The binder covers a surface of the Ig-like V-type domain of human cell adhesion molecule 3 that is made almost entirely of loops. A strand phenylalanine and a neighbouring loop form a hydrophobic patch, bordered by an acidic loop and a stretch rich in lysine and arginine.

Target sequence: NLSQDDSQPWTSDETVVAGGTVVLKCQVKDHEDSSLQWSNPAQQTLYFGEKRALRDNRIQLVTSTPHELSISISNVALADEGEYTCSIFTMPVRTAKSLVTV

Starting antibody Fv: VH: QITLKESGPTLVKPTQTLTLTCTVSGFSVASNYVNWIRQPPGKALEWLGVIAKFDVKFYNAAFMSRLTITKDNSKNQVVLTMNNMDPVDTATYYCARPLSKKNFMYFDYWGQGTLVTVSS VL: DIQMTQSPSSLSASVGDRVTITCKASQDIDDELAWYQQKPGKAPKLLIYDATTRHTGVPDRFSGSGYGTDFTFTISSLQPEDIATYFCQQEILLSLTFGQGTKLEIK

The two are predicted to dock like this:
Amino acid sequence: NLSQDDSQPWTSDETVVAGGTVVLKCQVKDHEDSSLQWSNPAQQTLYFGEKRALRDNRIQLVTSTPHELSISISNVALADEGEYTCSIFTMPVRTAKSLVTV
Amino acid sequence: QITLKESGPTLVKPTQTLTLTCTVSGFSVASNYVNWIRQPPGKALEWLGVIAKFDVKFYNAAFMSRLTITKDNSKNQVVLTMNNMDPVDTATYYCARPLSKKNFMYFDYWGQGTLVTVSS
Amino acid sequence: DIQMTQSPSSLSASVGDRVTITCKASQDIDDELAWYQQKPGKAPKLLIYDATTRHTGVPDRFSGSGYGTDFTFTISSLQPEDIATYFCQQEILLSLTFGQGTKLEIK
Repeated sequence: NLSQDDSQPWTSDETVVAGGTVVLKCQVKDHEDSSLQWSNPAQQTLYFGEKRALRDNRIQLVTSTPHELSISISNVALADEGEYTCSIFTMPVRTAKSLVTV
Repeated sequence: QITLKESGPTLVKPTQTLTLTCTVSGFSVASNYVNWIRQPPGKALEWLGVIAKFDVKFYNAAFMSRLTITKDNSKNQVVLTMNNMDPVDTATYYCARPLSKKNFMYFDYWGQGTLVTVSS
Repeated sequence: DIQMTQSPSSLSASVGDRVTITCKASQDIDDELAWYQQKPGKAPKLLIYDATTRHTGVPDRFSGSGYGTDFTFTISSLQPEDIATYFCQQEILLSLTFGQGTKLEIK
């Protein structure tokens, strides 16, 4: 599983109170010179590496390195609840999911 | 020495499919980004799309319904396919390499371009 | 889509002059803007990226400034080889838009 696939990213589920800030942290050991991405429950890209892909000022970049993509969402509302996906664009694409509960 | 060279038909009839090939030397398309950009005569450049490592792709929304970018790593080539060509698609087509993988939407190496004329 | 509007559309200047070209973005693009030089029959050449950073090998007479929506490209002392069309390009939100260009000629 993770110990056998250094290119498999990992993240954690998050619980946040409404109005608070959640940080979504995604990490990978062997990035294979590929980029990490976060997407929201609607499958819209939020960040591709350090590049913002959705205009939502509550969503900010925290860390972008070859081994980590972390973003924050401030002023969280019930509508933000759901399954966020971290993807690394390897062959095949590998994903890890963060269930955000508000 | 980095070079990119576009090749394909220079004349296409309306409704036909355009296929252009970008042949790359000096870097590997398998591990790098290659963009396609076009310039209609006397008009602004228009970005068409980009293909990256492992066939990750981003397309300009205006063209995505008829545009496909693929690559052949063994030949170090990138291929642009555009369906249903129209006279307004007459332009010089360029392939380009970005400044870096991090800054993959600024272009420091361009091909010399190939003029595609769409005419009955 | 974010539109890029350049001013002026054409410009005539003398060797040694200070030349200024502007780009206005229809939305805030932070500093994610580049400037290119294109000579007739040739592909564009990257001069400035991230609004102010001069690309390797570009003479220091070329400079860029701005943030947000209003950006300026300057040639501090025009040289004969600078005759070209100059374009800006934005790259925010995984999208690219180019300005329509400014044609620069020598008087």

Every structure and binding outcome here is computed rather than measured. Binder residues carry H: or L: for the heavy or light chain, target residues have no prefix, and numbering is sequential along each chain.

At the start, H:F54, H:V56, H:F58 and H:F104 cover the patch of F48, F89, T90 and M91. H:K53 hydrogen-bonds to the E32 backbone, while H:K101 and H:K102 pair with D33 and E50. The light chain runs along K51 to R55, mainly through CDR-L3.

## Candidate 1

The predicted effect of L:D30→E with L:L94→I on binding is negative. In the starting design, L:D30 has no steady contact and L:L94 rests against K51 and A53. Both changes are conservative, but the variant cannot be placed reliably, so contacts offer no explanation.

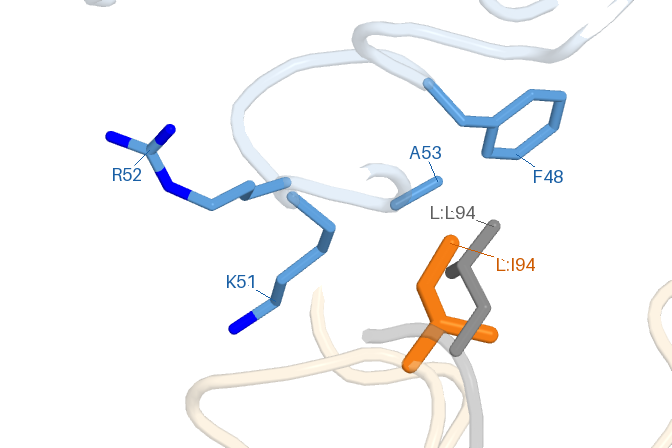
L:L94→I beside F48 and K51 to A53, with the old side chain gray, the new one orange and target residues blue. The close-ups each come from a single predicted structure, whose polar contacts are dashed; the description keeps to bonds found in a majority of the models.

## Candidate 2

When introduced together, H:V56→Y, L:L94→I and L:L96→A are predicted to improve binding. In CDR-H2, tyrosine keeps valine's contacts with F48 and F89 and reaches further, hydrogen-bonding to Q37. L:I94 still lies against K51 and A53, and neither residue at L:96 makes steady contact. Elsewhere, L:E32 gains a salt bridge to K51 and L:L93 leaves L54. The tyrosine is a plausible contributor, though not isolated here. All three mutations are carried forward.

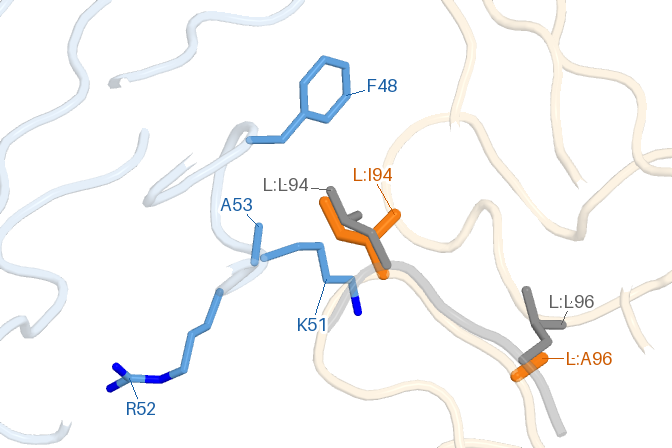
L:L94→I and L:L96→A, with F48 and K51 to A53.

## Candidate 3

Modelled against the target, H:Y56→I with L:Q27→K and L:I94→F gives a large loss in affinity. No dependable structure emerges. The mutations remove the hydroxyl that reached Q37, put a positive charge where glutamine bonded to R55, and add bulk beside K51 and A53. Any of these could hurt.

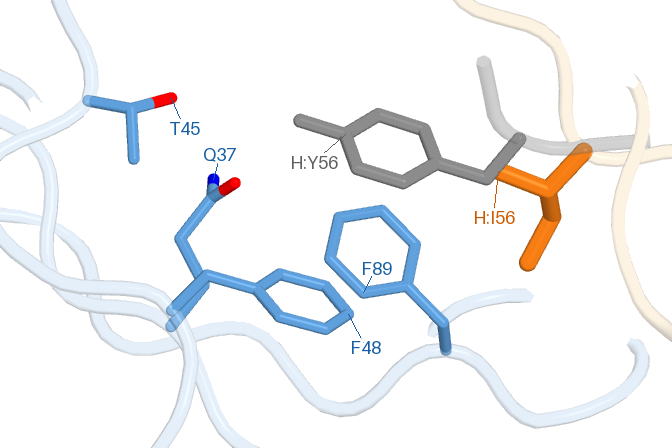
H:Y56→I, with Q37, T45, F48 and F89.

## Candidate 4

Given L:I92→D, the variant is expected to bind better than the best design so far. This CDR-L3 isoleucine only grazed R55, whereas aspartate forms salt bridges with both R52 and R55. L:D30 now pairs with both arginines too, and H:N103 bonds to K51, although L:Q27 releases R55. A carboxylate apparently suits this basic stretch better than a hydrocarbon, and the mutation is kept.

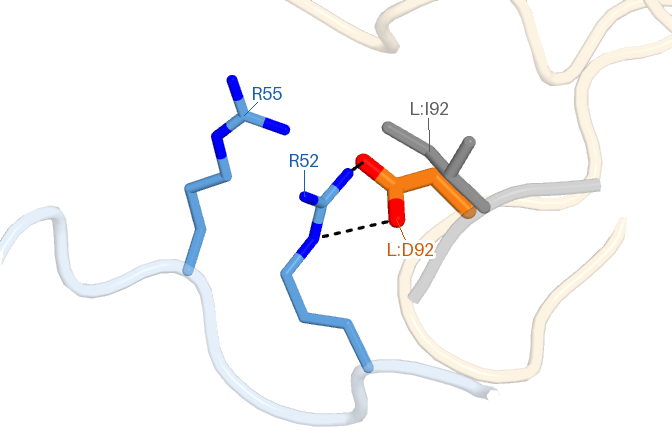
L:I92→D, with R52 and R55.

## Candidate 5

The computed effect of H:F54→V with L:D28→E on binding is negative. The CDR-H2 ring lay on T90 and M91, while valine touches F89 and T90. L:E28 trades packing against R55 for a hydrogen bond through its own backbone, and the bonds from H:N103 to K51 and L:L93 to R52 disappear. Losing the ring against methionine may matter, but the two mutations cannot be separated.

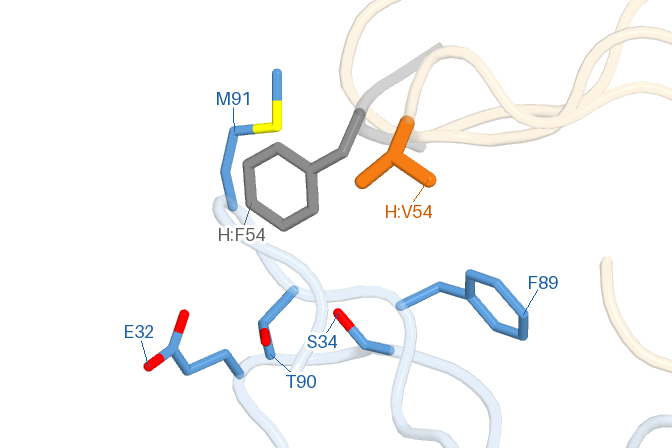
H:F54→V, with E32, S34, F89, T90 and M91.

## Candidate 6

Introduced alone, H:F104→D is predicted to impair binding severely. This CDR-H3 phenylalanine sat against F48 and K51, and the variant has no reliable placement. Aspartate might seem a partner for the lysine, but the position probably needs a nonpolar surface, and burying a charge against F48 would be costly.

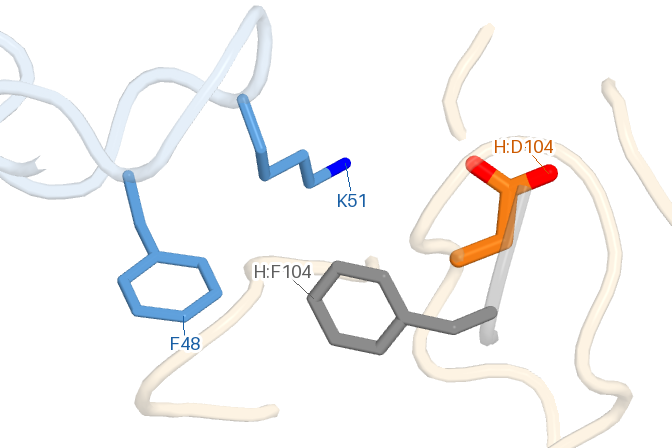
H:F104→D, with F48 and K51.

## Candidate 7

The H:Y56→I variant shows a loss in computed affinity. Isoleucine retains the F48 and F89 contacts but cannot hydrogen-bond to Q37. Other contacts shift as well, including loss of the H:N103 bond to K51. This single change suggests that hydrophobic packing is only part of tyrosine's value, with its reach and polar tip also helping.

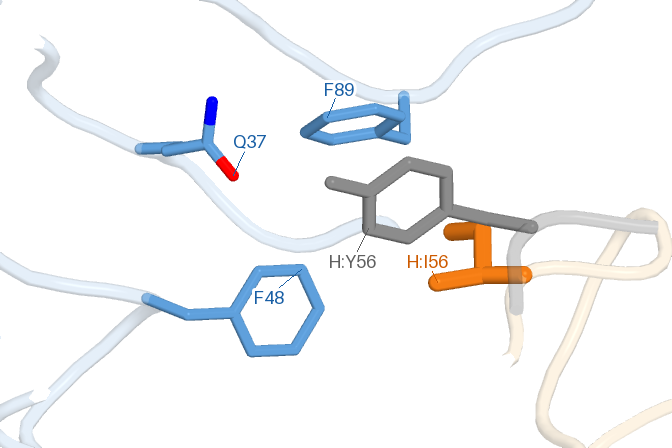
H:Y56→I, with Q37, F48 and F89.

## Candidate 8

With L:D92→Y, binding is expected to fall short of the best design so far. Tyrosine lies against R52 and hydrogen-bonds to it, but the salt bridges to both arginines go, as do those from L:D30. L:Q27 returns to R55. Charge seems to be worth more here than added surface.

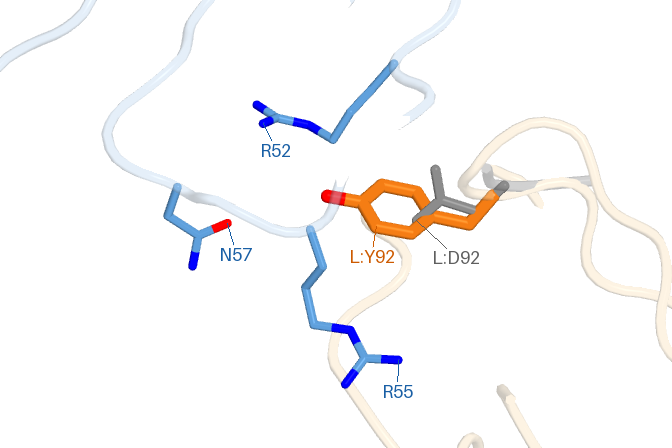
L:D92→Y, with R52, R55 and N57.

## Candidate 9

The modelled effect of L:D28→W on binding is negative. The CDR-L1 aspartate rested against R55, whereas tryptophan holds it only through a backbone hydrogen bond, and L:D92 loses its bridge to R52. The likely cost is a negative charge near the arginines, exchanged for a ring that finds no partner.

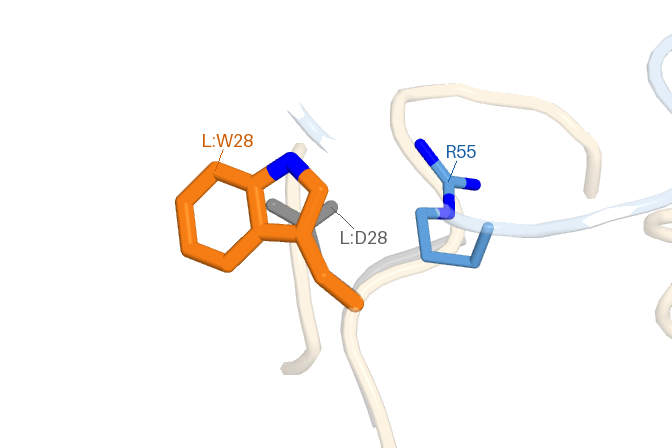
L:D28→W, with R55.

## Candidate 10

When introduced into this binder, L:E32→Y and L:I94→Q are predicted to weaken binding greatly. The first removes a salt bridge to K51, and the second puts a polar amide where isoleucine met K51 and A53. Both plausibly disturb the hold on that lysine, but the modelled complex is too uncertain to confirm it.

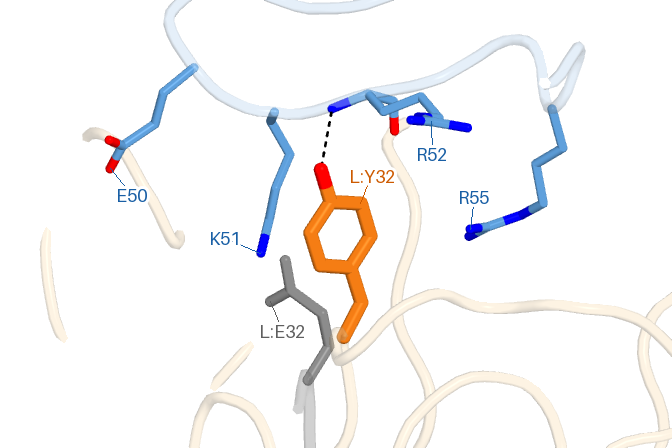
L:E32→Y, with E50, K51, R52 and R55.

## Candidate 11

Combining H:Y56→V, L:D92→I and L:A96→L brings a large loss in predicted affinity. All three restore starting residues, and no trustworthy pose results. L:A96 had no steady contact, while giving up the tyrosine's bond to Q37 and the aspartate's salt bridges fits the losses in candidates 7 and 8.

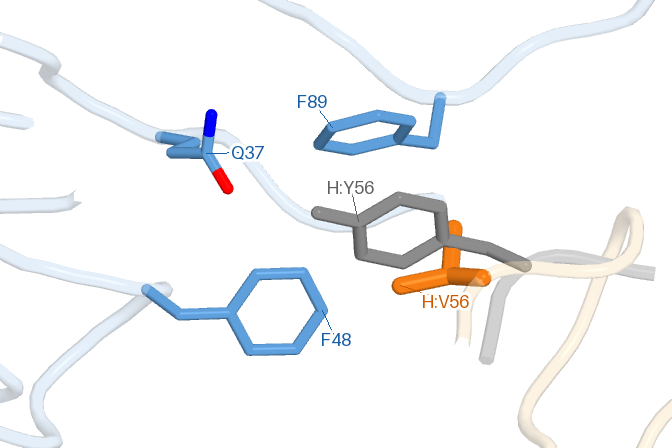
H:Y56→V, with Q37, F48 and F89.

## Candidate 12

Given H:V34→I, H:K53→L and L:L93→I, binding is expected to fall far below the best design so far. H:34 stays out of contact. Leucine at H:53 loses the bond to the E32 backbone and merely brushes D33 and S34. L:I93 still touches R52 and R55 but gives up A53, L54 and the backbone bond to R52. The L:D30 salt bridges also go. New heavy-chain contacts with S34, S35 and F48 evidently do not compensate, though no single mutation can be blamed.

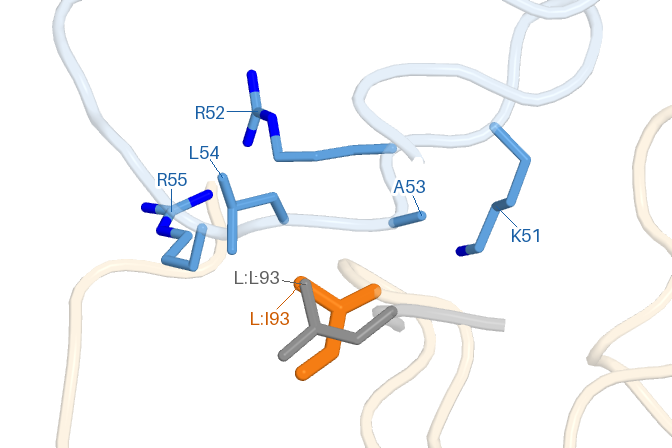
L:L93→I, with K51 through R55.

## Candidate 13

The predicted effect of H:F104→Y, L:D28→W and L:E91→W on binding is strongly negative. They add a hydroxyl near F48, remove an acid beside R55 and replace a salt bridge to K51 with a bulky ring. The new contacts cannot be modelled with confidence. L:D28→W was unfavorable alone, and the share of the other two is unknown.

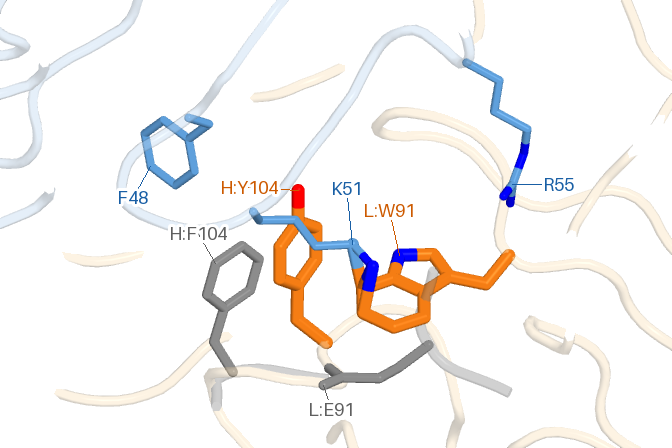
H:F104→Y and L:E91→W, with F48, K51 and R55.

## Candidate 14

Introduced together, H:A52→L and L:D31→K are predicted to improve binding greatly. The CDR-H2 alanine made no steady contact, but leucine reaches F48. H:Y56 leaves F48 and Q37 and bonds to the T90 backbone instead, while L:D92 loses its bridge to R55. Neither residue at L:31 steadily touches the target. Fuller packing around F48 is the visible explanation, although an indirect contribution from the lysine remains possible. Both mutations are kept.

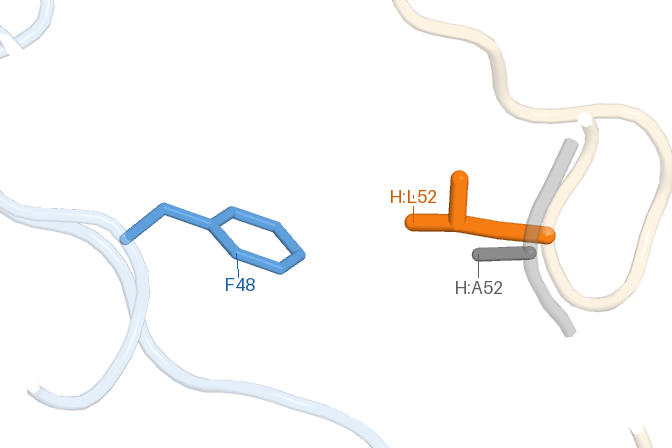
H:A52→L, with F48.

## Candidate 15

The variant with H:S31→K and H:N103→Q shows essentially no change in computed affinity. H:31 loses its glancing contact with D33, and glutamine at H:103 skims E50 instead of bonding to K51. Gains elsewhere, including H:F104 against K51 and L:Q27 bonding to R55, may offset this and the lost L:D30 bridge to R52. Neither mutation is kept.

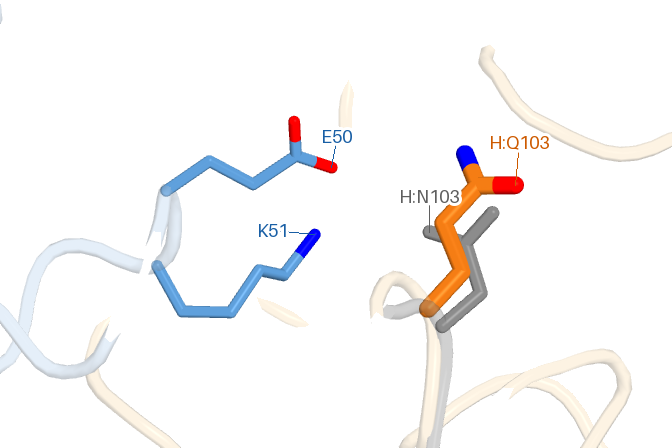
H:N103→Q, with E50 and K51.

## The resulting design

The best design overall is candidate 14: VH: QITLKESGPTLVKPTQTLTLTCTVSGFSVASNYVNWIRQPPGKALEWLGVILKFDYKFYNAAFMSRLTITKDNSKNQVVLTMNNMDPVDTATYYCARPLSKKNFMYFDYWGQGTLVTVSS VL: DIQMTQSPSSLSASVGDRVTITCKASQDIDKELAWYQQKPGKAPKLLIYDATTRHTGVPDRFSGSGYGTDFTFTISSLQPEDIATYFCQQEDLISATFGQGTKLEIK

It carries H:A52→L, H:V56→Y, L:D31→K, L:I92→D, L:L94→I and L:L96→A. Its interface is modelled with confidence, and it is predicted to bind far better than the start.

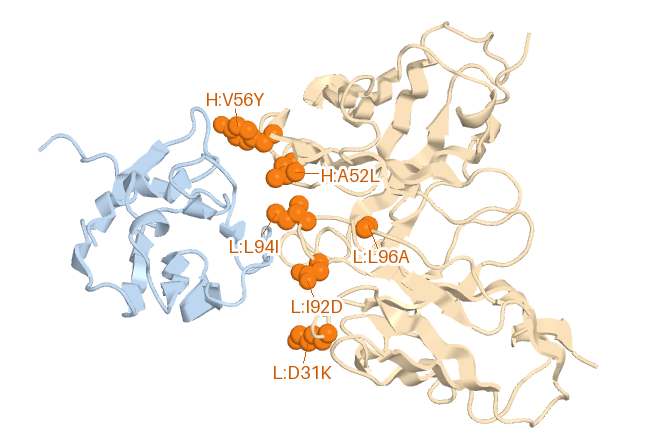
The final complex, with the target pale blue, the binder pale orange and side chains that differ from the start as orange spheres.

Over the hydrophobic patch, the predictions favor substantial nonpolar side chains: H:L52, H:F58, H:F104 and L:I94 around F48, and H:F54 on T90 and M91. Tyrosine suits H:56, where it both packs and hydrogen-bonds. Along the basic stretch they favor acids, with L:E32 and L:E91 facing K51, L:D30 and L:D92 facing R52, and L:D28 facing R55. L:L93 lies along that stretch and pairs with its backbone, while H:K53 and H:K101 meet the acidic loop.

The clearest changes to avoid are aspartate at H:104, a smaller aliphatic residue at H:56, and aromatics in place of the acids at L:28 and L:92. The predictions also discourage altering H:K53, H:F54, L:L93 or the acids around K51, and placing a polar or aromatic residue at L:94, though that evidence comes only from combined mutations.